Scientist: This site on a bacterial YkgJ family cysteine cluster protein mixes acidic side chains, aromatic rings and exposed loop backbone. How does an 88-residue minibinder cover the greasy parts while satisfying the polar groups between them?

The target sequence is: MPPPRPPTDAPSESPPREWFDEPDRDTGETGLRFGCTLCGNCCSGPPGYVLFTEAEGRAIAGRLGITEAEFLERFTEDTHHGRSIIDIDTGRGYDCVFLDRTTMPGKAVCSIYEDRPEQCRTWPFWNKLLRSRDDWVRAKATCPGLDQGRHYTPVEIRVIRSGGTPDD

The starting binder is: QPNFTEEELEEALKSLPPEFRRDLRFLAESIARGEGSATTIIRLQDSLRNRNKNNPALRRFLDKIEADPFYKEAMAEFEREPLEDHLK

Here is the predicted structure of the unmutated complex.
């Protein structure tokens, strides 16, 4: 029979529902931290899909000072997942057309940041990053804003995850 | 072996504006080698078709790509993967 575990100061009455419900061993915080560092990595790399609703497309067109039809024609294309914002081949990867690497030296900023599709607004609280601590840690290689900046409670994280990730 | 010849690839490449040639070559080489992620393969196919709609030589070549057994495997994998795996 294995020996009982020694008592600890941490609560042990019930298991956490998900790994980020568990208090951090060093800080005692539940939940996660995130703050965008304007690295541009989530908007670049391999070709991918950036999906948006009709309402989001109208908002983007408004920000750009163009009609919705002009937005759809110039900045989007039909794909296997529906309409996606286009990627630009840079020779070293594929940038979302709205990724601006020149206006702010040393940074890469989305030129439509305030009107980003929900997909982009909910990063990094996607199912695939939240599935395990290991998945979250691996994402830090792409996103240096993980584990820094604003604190999000487990409840906030679950709300963001369920409202912002396109269905499989 | 891929479902196209080097001559067919070169004809399609010549039909394209220079800015799309790297993408087509990357796609064709991925199919020929049986390598590459499903997301990359399908997304590049989508892009090439959408940006070159009035190009019969390209359309014929991309139809050969789509008929290739490796492309069909990539599409099946793409369809099985969660949508999140394809998002930028």
């Amino acid at each position: 029979m294995p020996p009982p575990r020694p008592p600890t100061d941490a609560p042990s009455e019930s298991p956490p529902r998900e790994w980020f419900d568990e208090p951090d061993r060093d800080t005692g915080e539940t939940g996660l931290r995130f703050g965008c560092t304007l690295c541009g990595n989530c908007c670049s790399g391999p070709p991918g899909y950036v999906l948006f609703t009709e309402a989001e497309g109208r908002a983007i067109a408004g920000r750009l000072g163009i009609t919705e039809a002009e937005f759809l024609e110039r900045f989007t294309e039909d794909t296997h997942h529906g309409r996606s914002i286009i990627d630009i081949d840079t020779g070293r990867g594929y940038d979302c057309v709205f990724l601006d690497r020149t206006t702010m030296p040393g940074k890469a900023v989305c030129s439509i940041y305030e009107d980003r599709p929900e997909q982009c607004r909910t990063w990094p609280f996607w199912n695939k990053l939240l599935r395990s601590r290991d998945d979250w840690v691996r994402a830090k290689a792409t996103c240096p804003g993980l584990d820094q900046g604003r604190h999000y409670t487990p409840v906030e994280i679950r709300v963001i995850r369920s409202g912002g990730t396109p269905d499989d | 072996q891929p479902n196209f010849t080097e001559e067919e690839l070169e004809e399609a490449l010549k039909s394209l504006p220079p800015e799309f040639r790297r993408d087509l070559r990357f796609l064709a080489e991925s199919i020929a080698r049986g390598e590459g992620s499903a997301t990359t393969i399908i997304r590049l196919q989508d892009s090439l078709r959408n940006r070159n709609k009035n190009n019969p030589a390209l359309r014929r070549f991309l139809d050969k790509i789509e008929a290739d057994p490796f492309y069909k495997e990539a599409m099946a994998e793409f369809e099985r993967e969660p949508l999140e795996d394809h998002l930028k």

Colleague: It begins with three regions. Binder helix 2 sits by target D89 and Y94. Helix 3 crosses the target's P47 to Y49 loop and reaches its E77 to H80 stretch. The binder's tail runs alongside target Y49, between H81 and W126. Every structure and binding effect here is a computational prediction, with nothing measured. Each design is compared with the reference, the best design up to that point.

Scientist: What does I31V do in binder helix 2?

Colleague: It is predicted to be neutral. Neither isoleucine nor the smaller valine keeps in touch with the target, so the interface has little to lose. The starting design remains the reference.

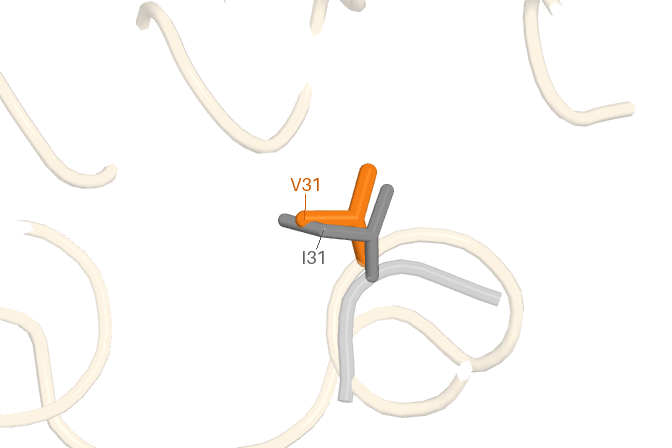
I31V has no target residue near enough to draw; close-ups show the old side chain in gray, the new in orange and target residues in blue. Throughout, dashed lines are the polar contacts of just the one model drawn; only those that persist from model to model count as bonds in the text.

Scientist: And T40M, in helix 3?

Colleague: The design is about level by the score, and the change is not kept. Threonine and methionine both rest against target P47. The longer side chain finds no additional partner, which may be why it adds nothing.

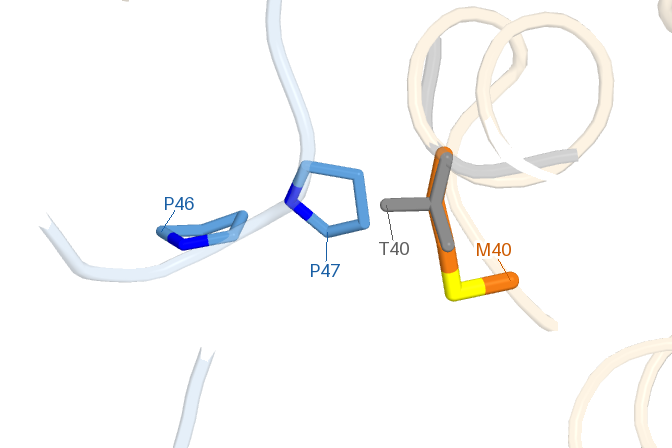
T40M is shown with target P46 and P47.

Scientist: Suppose R43Y in helix 3 comes with H86F in the tail.

Colleague: That pair is predicted to be strongly deleterious and is dropped. Binder R43 lies along target P47 to Y49, hydrogen-bonds to the backbone of G48 and I85, and forms a salt bridge with E77. Binder H86 hydrogen-bonds to target H81. Tyrosine lacks the charge, and phenylalanine lacks the polar ring atoms. However, the new complex cannot be modelled reliably, so its contacts are unknown and neither change can be singled out.

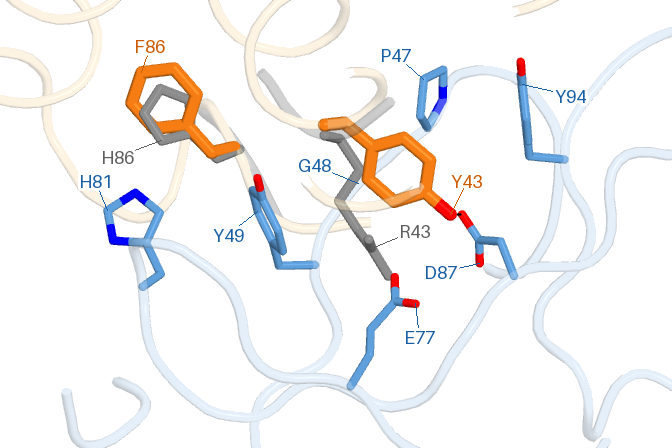
R43Y and H86F appear with target residues including Y49, E77 and H81.

Scientist: What about L87R and K88R at the tail's end?

Colleague: Together they are expected to hurt, so the reference stands. At binder position 87, arginine retains target Q119 and W126 but gives up leucine's contacts with Y49 and L51. At 88, it preserves the salt bridge to target D87 and gains S44, while losing the hydrogen bonds to Y94 and Q119. Either poorer hydrophobic cover or the altered bonding could be responsible.

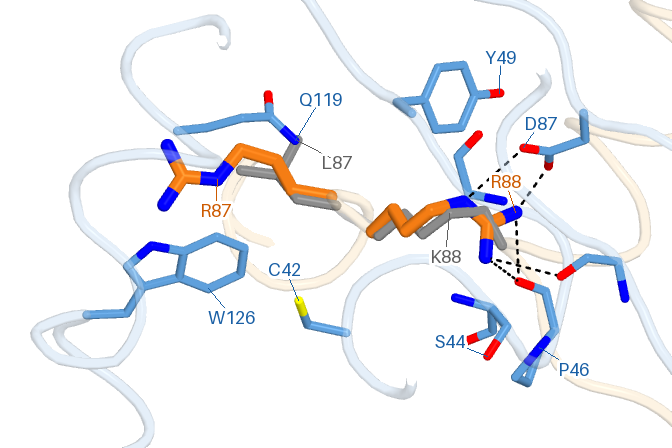
L87R and K88R are drawn with target residues including Y49, D87, Y94 and W126.

Scientist: How does I42F fare in helix 3?

Colleague: It is far inferior by the score and is set aside. Both side chains touch target H80, but nearby contacts rearrange. Binder S47 gains a hydrogen bond to target E77, while binder R43 and R51 lose theirs to the target backbone at I85 and D87. The bulky ring may nudge the helix out of position.

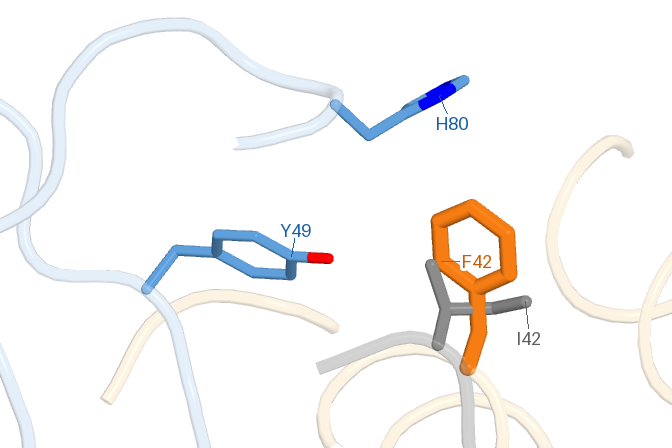
I42F is shown beside target Y49 and H80.

Scientist: Take L44I in helix 3 together with E84F in the tail.

Colleague: The combination is predicted to diminish binding greatly and is not retained. In the reference, binder L44 nestles against target P47 and Y94, and binder E84 hydrogen-bonds to target N127 and K128. Isoleucine moves the branch point, and phenylalanine removes a carboxylate. No trustworthy placement of the binder emerges, so the cause stays open.

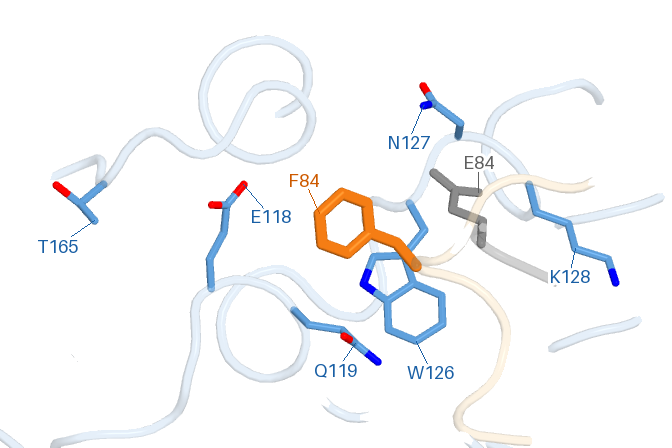
E84F is shown with target residues including W126, N127 and K128.

Scientist: What happens with E84H alone?

Colleague: It is expected to hurt a great deal, and glutamate stays. Glutamate lies against target W126 and N127, with hydrogen bonds to the N127 side chain and the backbone of N127 and K128. Histidine merely touches K128. A carboxylate is well suited to accepting bonds from backbone amides, and a polar ring apparently cannot stand in for it here.

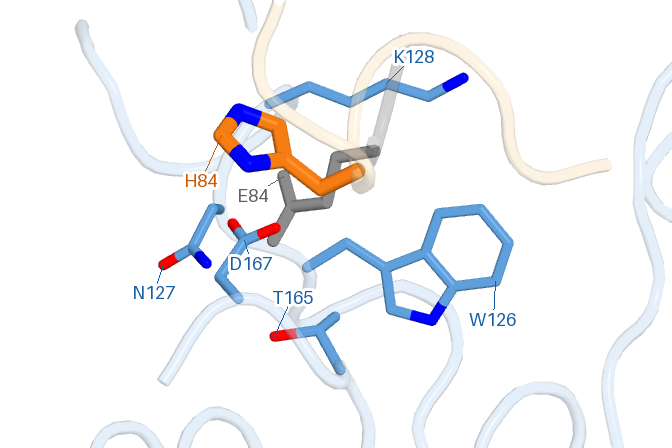
E84H appears near target W126, N127 and K128.

Scientist: And H86I, also in the tail?

Colleague: The prediction is strongly deleterious, so histidine remains. Isoleucine still touches target Y49 and H81 and preserves the backbone pairing with Y49, but it cannot hydrogen-bond to H81. Binder L83 also loses target L51, and binder K88 loses its bond to target Q119. This suggests that histidine helps seat the whole tail.

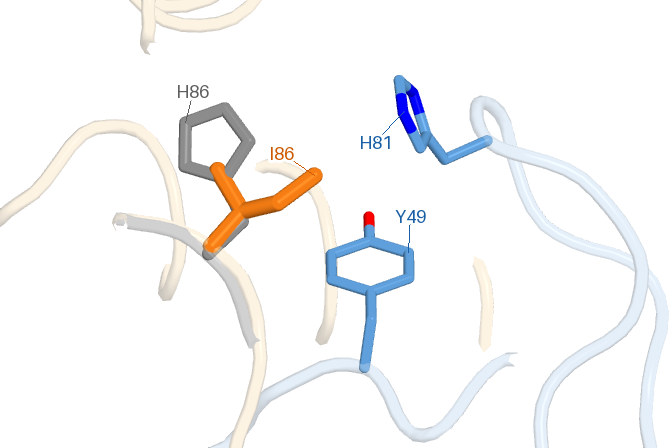
H86I is drawn with target Y49 and H81.

Scientist: What does L16A do, in the loop before helix 2?

Colleague: It is predicted to boost binding, and this design becomes the reference. Neither leucine nor alanine has a lasting contact with the target, so the contacts do not explain the gain.

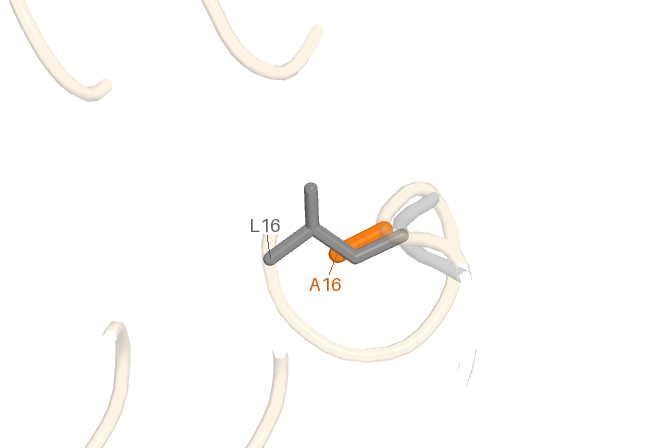
L16A is shown with no target residue close enough to draw.

Scientist: On that background, how do F26Q in helix 2 and D46E in helix 3 perform?

Colleague: The design is superior by the score, and both changes carry forward. Glutamine hydrogen-bonds to target Y94, where phenylalanine had no persistent partner. Glutamate keeps aspartate's hydrogen bonds to target Y49 and H80, and its longer chain also leans on Y49. Meanwhile, binder R43 loses its bond to target I85, and binder N50 loses some packing with target D78. The added contacts plausibly outweigh these losses, though neither change can take the credit alone.

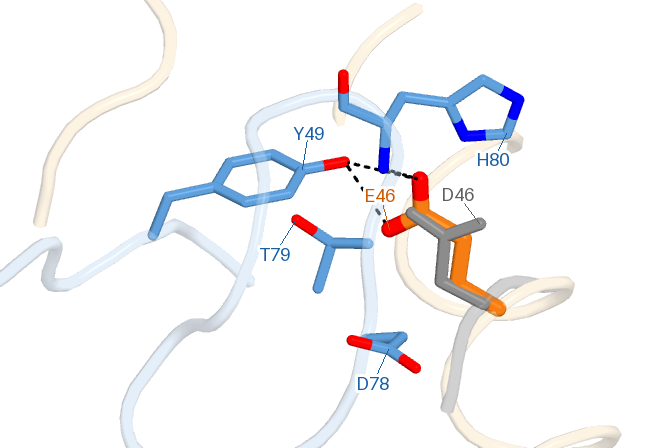
D46E is shown with target Y49, D78, T79 and H80.

Scientist: What about E7A in helix 1?

Colleague: It is expected to make little difference and is not adopted. The position stays clear of the target with either residue, so removing the charge disturbs no interface contact.

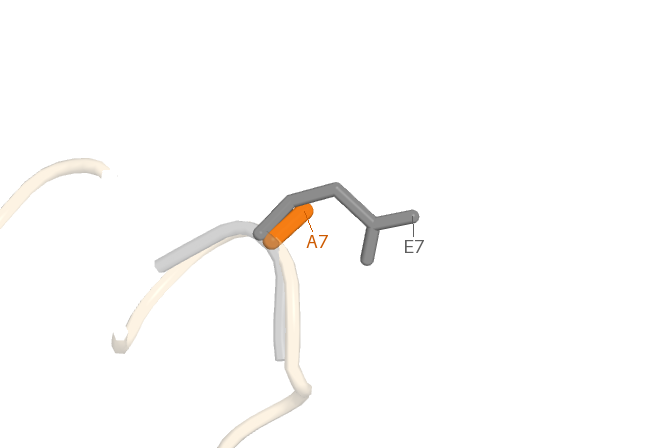
E7A appears with no target residue within drawing range.

Scientist: And D23S, in helix 2?

Colleague: That is predicted to be beneficial and joins the reference. Aspartate hydrogen-bonds to target Y94 but puts a negative charge close to target D89. Serine keeps the Y94 bond and forms another with D89 itself. Replacing repulsion with a small, neutral hydrogen-bond donor is the likely reason for the gain.

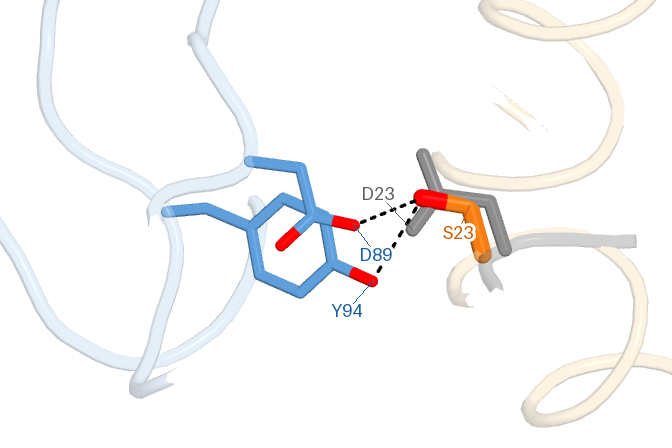
D23S is drawn with target D89 and Y94.

Scientist: How does L44A turn out in helix 3?

Colleague: It is predicted to diminish binding, so leucine stays. Alanine no longer reaches target P47 or Y94. Binder S23 and Q26 also lose their hydrogen bonds to the target, and a new salt bridge from binder R51 to target D87 does not compensate. Leucine's bulk seems to support the neighboring polar contacts as well as covering the rings.

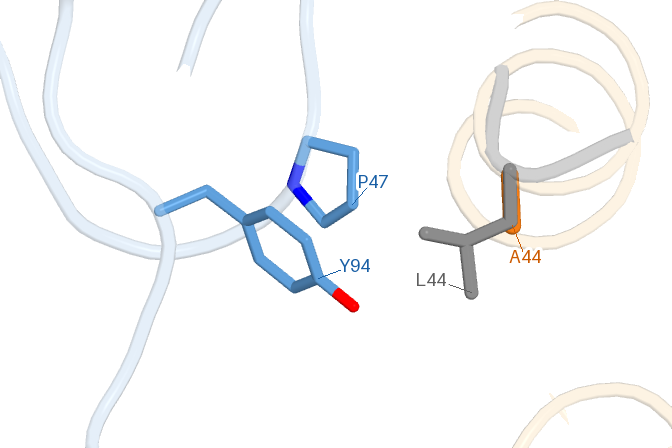
L44A is shown beside target P47 and Y94.

Scientist: What if L44A is paired with N50Q, further along that helix?

Colleague: This design is inferior to the reference by the score and is dropped. Alanine again leaves the target untouched, and binder S23 again loses its bonds. Glutamine touches target E77 and D78 but lacks asparagine's hydrogen bond to the D78 backbone. Since L44A is unfavorable by itself, the result says little about N50Q beyond its failure to rescue the design.

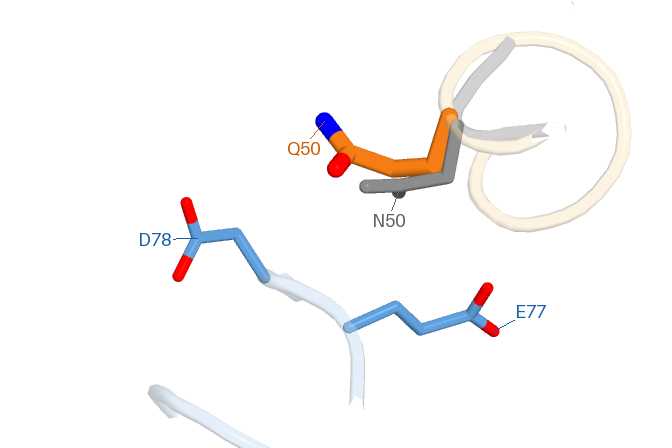
N50Q appears with target E77 and D78.

Scientist: What does R43Q do in helix 3?

Colleague: It is expected to hurt, and arginine is retained. Glutamine preserves the contacts along target P47 to Y49 and the hydrogen bond to the G48 backbone, but loses the salt bridge to E77. Binder I42, F78 and E84 shed some packing too. The missing positive charge is a likely cause.

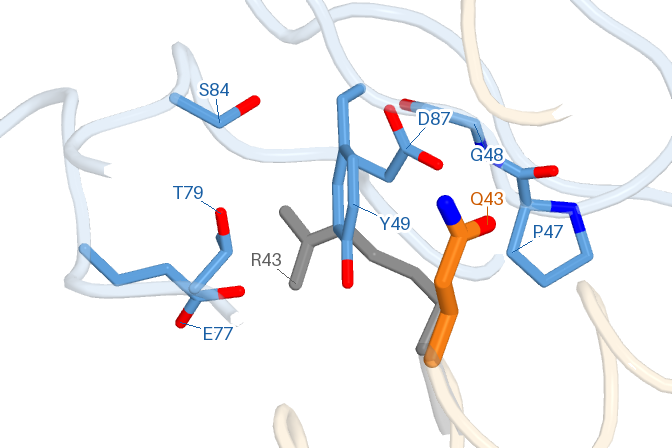
R43Q is shown with target residues including P47, G48, Y49 and E77.

Scientist: Consider E46P with R51I, both in helix 3.

Colleague: A large loss of binding is predicted, and neither is kept. Proline touches target H80 but gives up glutamate's hydrogen bonds to Y49 and H80, and it tends to distort helices. Isoleucine leaves the interface, abandoning arginine's salt bridge to target E77 and its bond to the D87 backbone. Binder N50 also loses its bond to target D78. Either change could account for the loss.

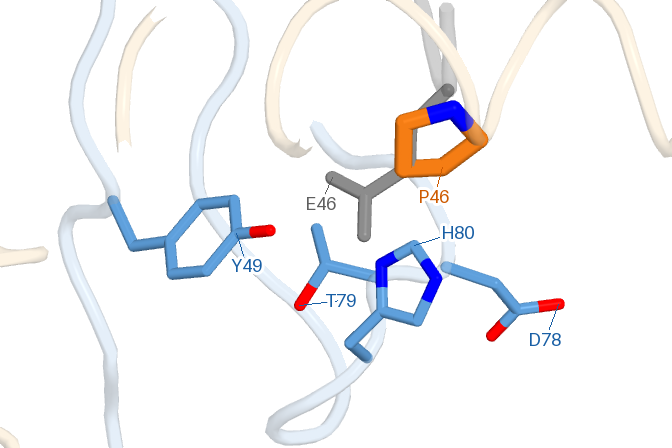
E46P is drawn with target Y49, D78, T79 and H80.

Scientist: And L83R, in the tail?

Colleague: It is predicted to be neutral, leaving the reference unchanged. Arginine maintains leucine's contacts with target L51 and H81, though not with P166. Its hydrocarbon stem can probably do much of leucine's job.

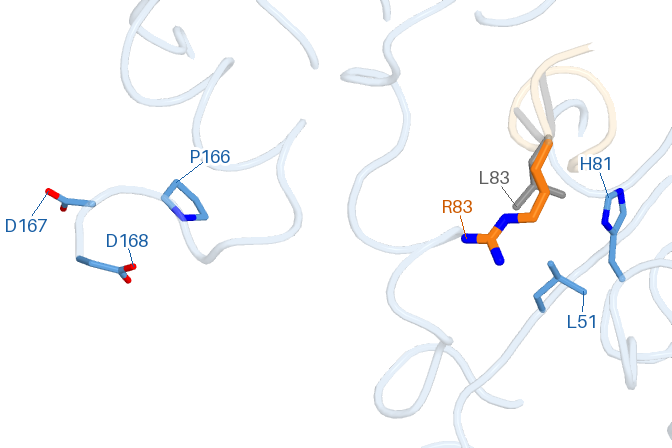
L83R appears with target residues including L51, H81 and P166.

Scientist: What about R43M in helix 3?

Colleague: The change is predicted to be deleterious and is not taken up. Methionine covers target P47 to Y49 but makes neither the G48 hydrogen bond nor the E77 salt bridge. New contacts from binder R51 and K88 do not make up the difference. Glutamine and methionine both keep the local packing and both fall short, which points to arginine's charge as important.

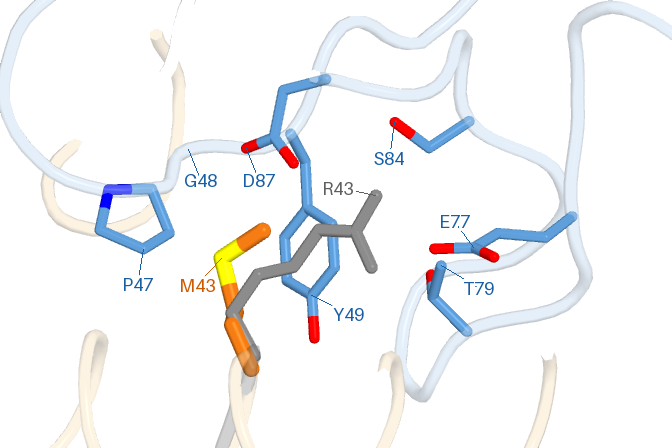
R43M is shown with target residues including P47, G48, Y49 and E77.

Scientist: Which design is best overall?

Colleague: The one carrying L16A, D23S, F26Q and D46E. It is far superior to the start by the score, and its interface is predicted with confidence.

Its sequence is: QPNFTEEELEEALKSAPPEFRRSLRQLAESIARGEGSATTIIRLQESLRNRNKNNPALRRFLDKIEADPFYKEAMAEFEREPLEDHLK

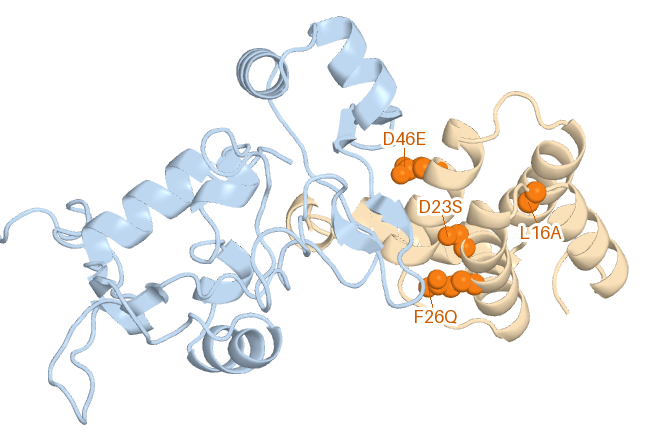
The final complex shows the target in pale blue and the binder in pale orange, with side chains that differ from the start as orange spheres.

Scientist: So what does this target want from a binder?

Colleague: The predictions favor complementary charges and hydrogen bonds around closely fitted hydrophobic contacts. In helix 2, that means a small neutral donor at binder position 23, facing target D89 and Y94. Helix 3 does best with arginine at 43 for target E77, leucine at 44 for target P47 and Y94, and isoleucine at 42 beside target H80. Binder Q26 and E46 are favored as a pair, and A16 for reasons the contacts leave unexplained.

In the tail, the predictions favor glutamate at 84 for target N127 and K128, and histidine at 86 for target H81. Keeping binder R51, L87 and K88 also looks prudent, although that evidence comes only from paired changes. Binder positions 7, 31, 40 and 83 tolerate the replacements tried. The predictions argue against an acid beside target D89, an aromatic ring at binder position 42, too little bulk at 44, a neutral side chain at 43, and any replacement that breaks the hydrogen bonds at 84 or 86.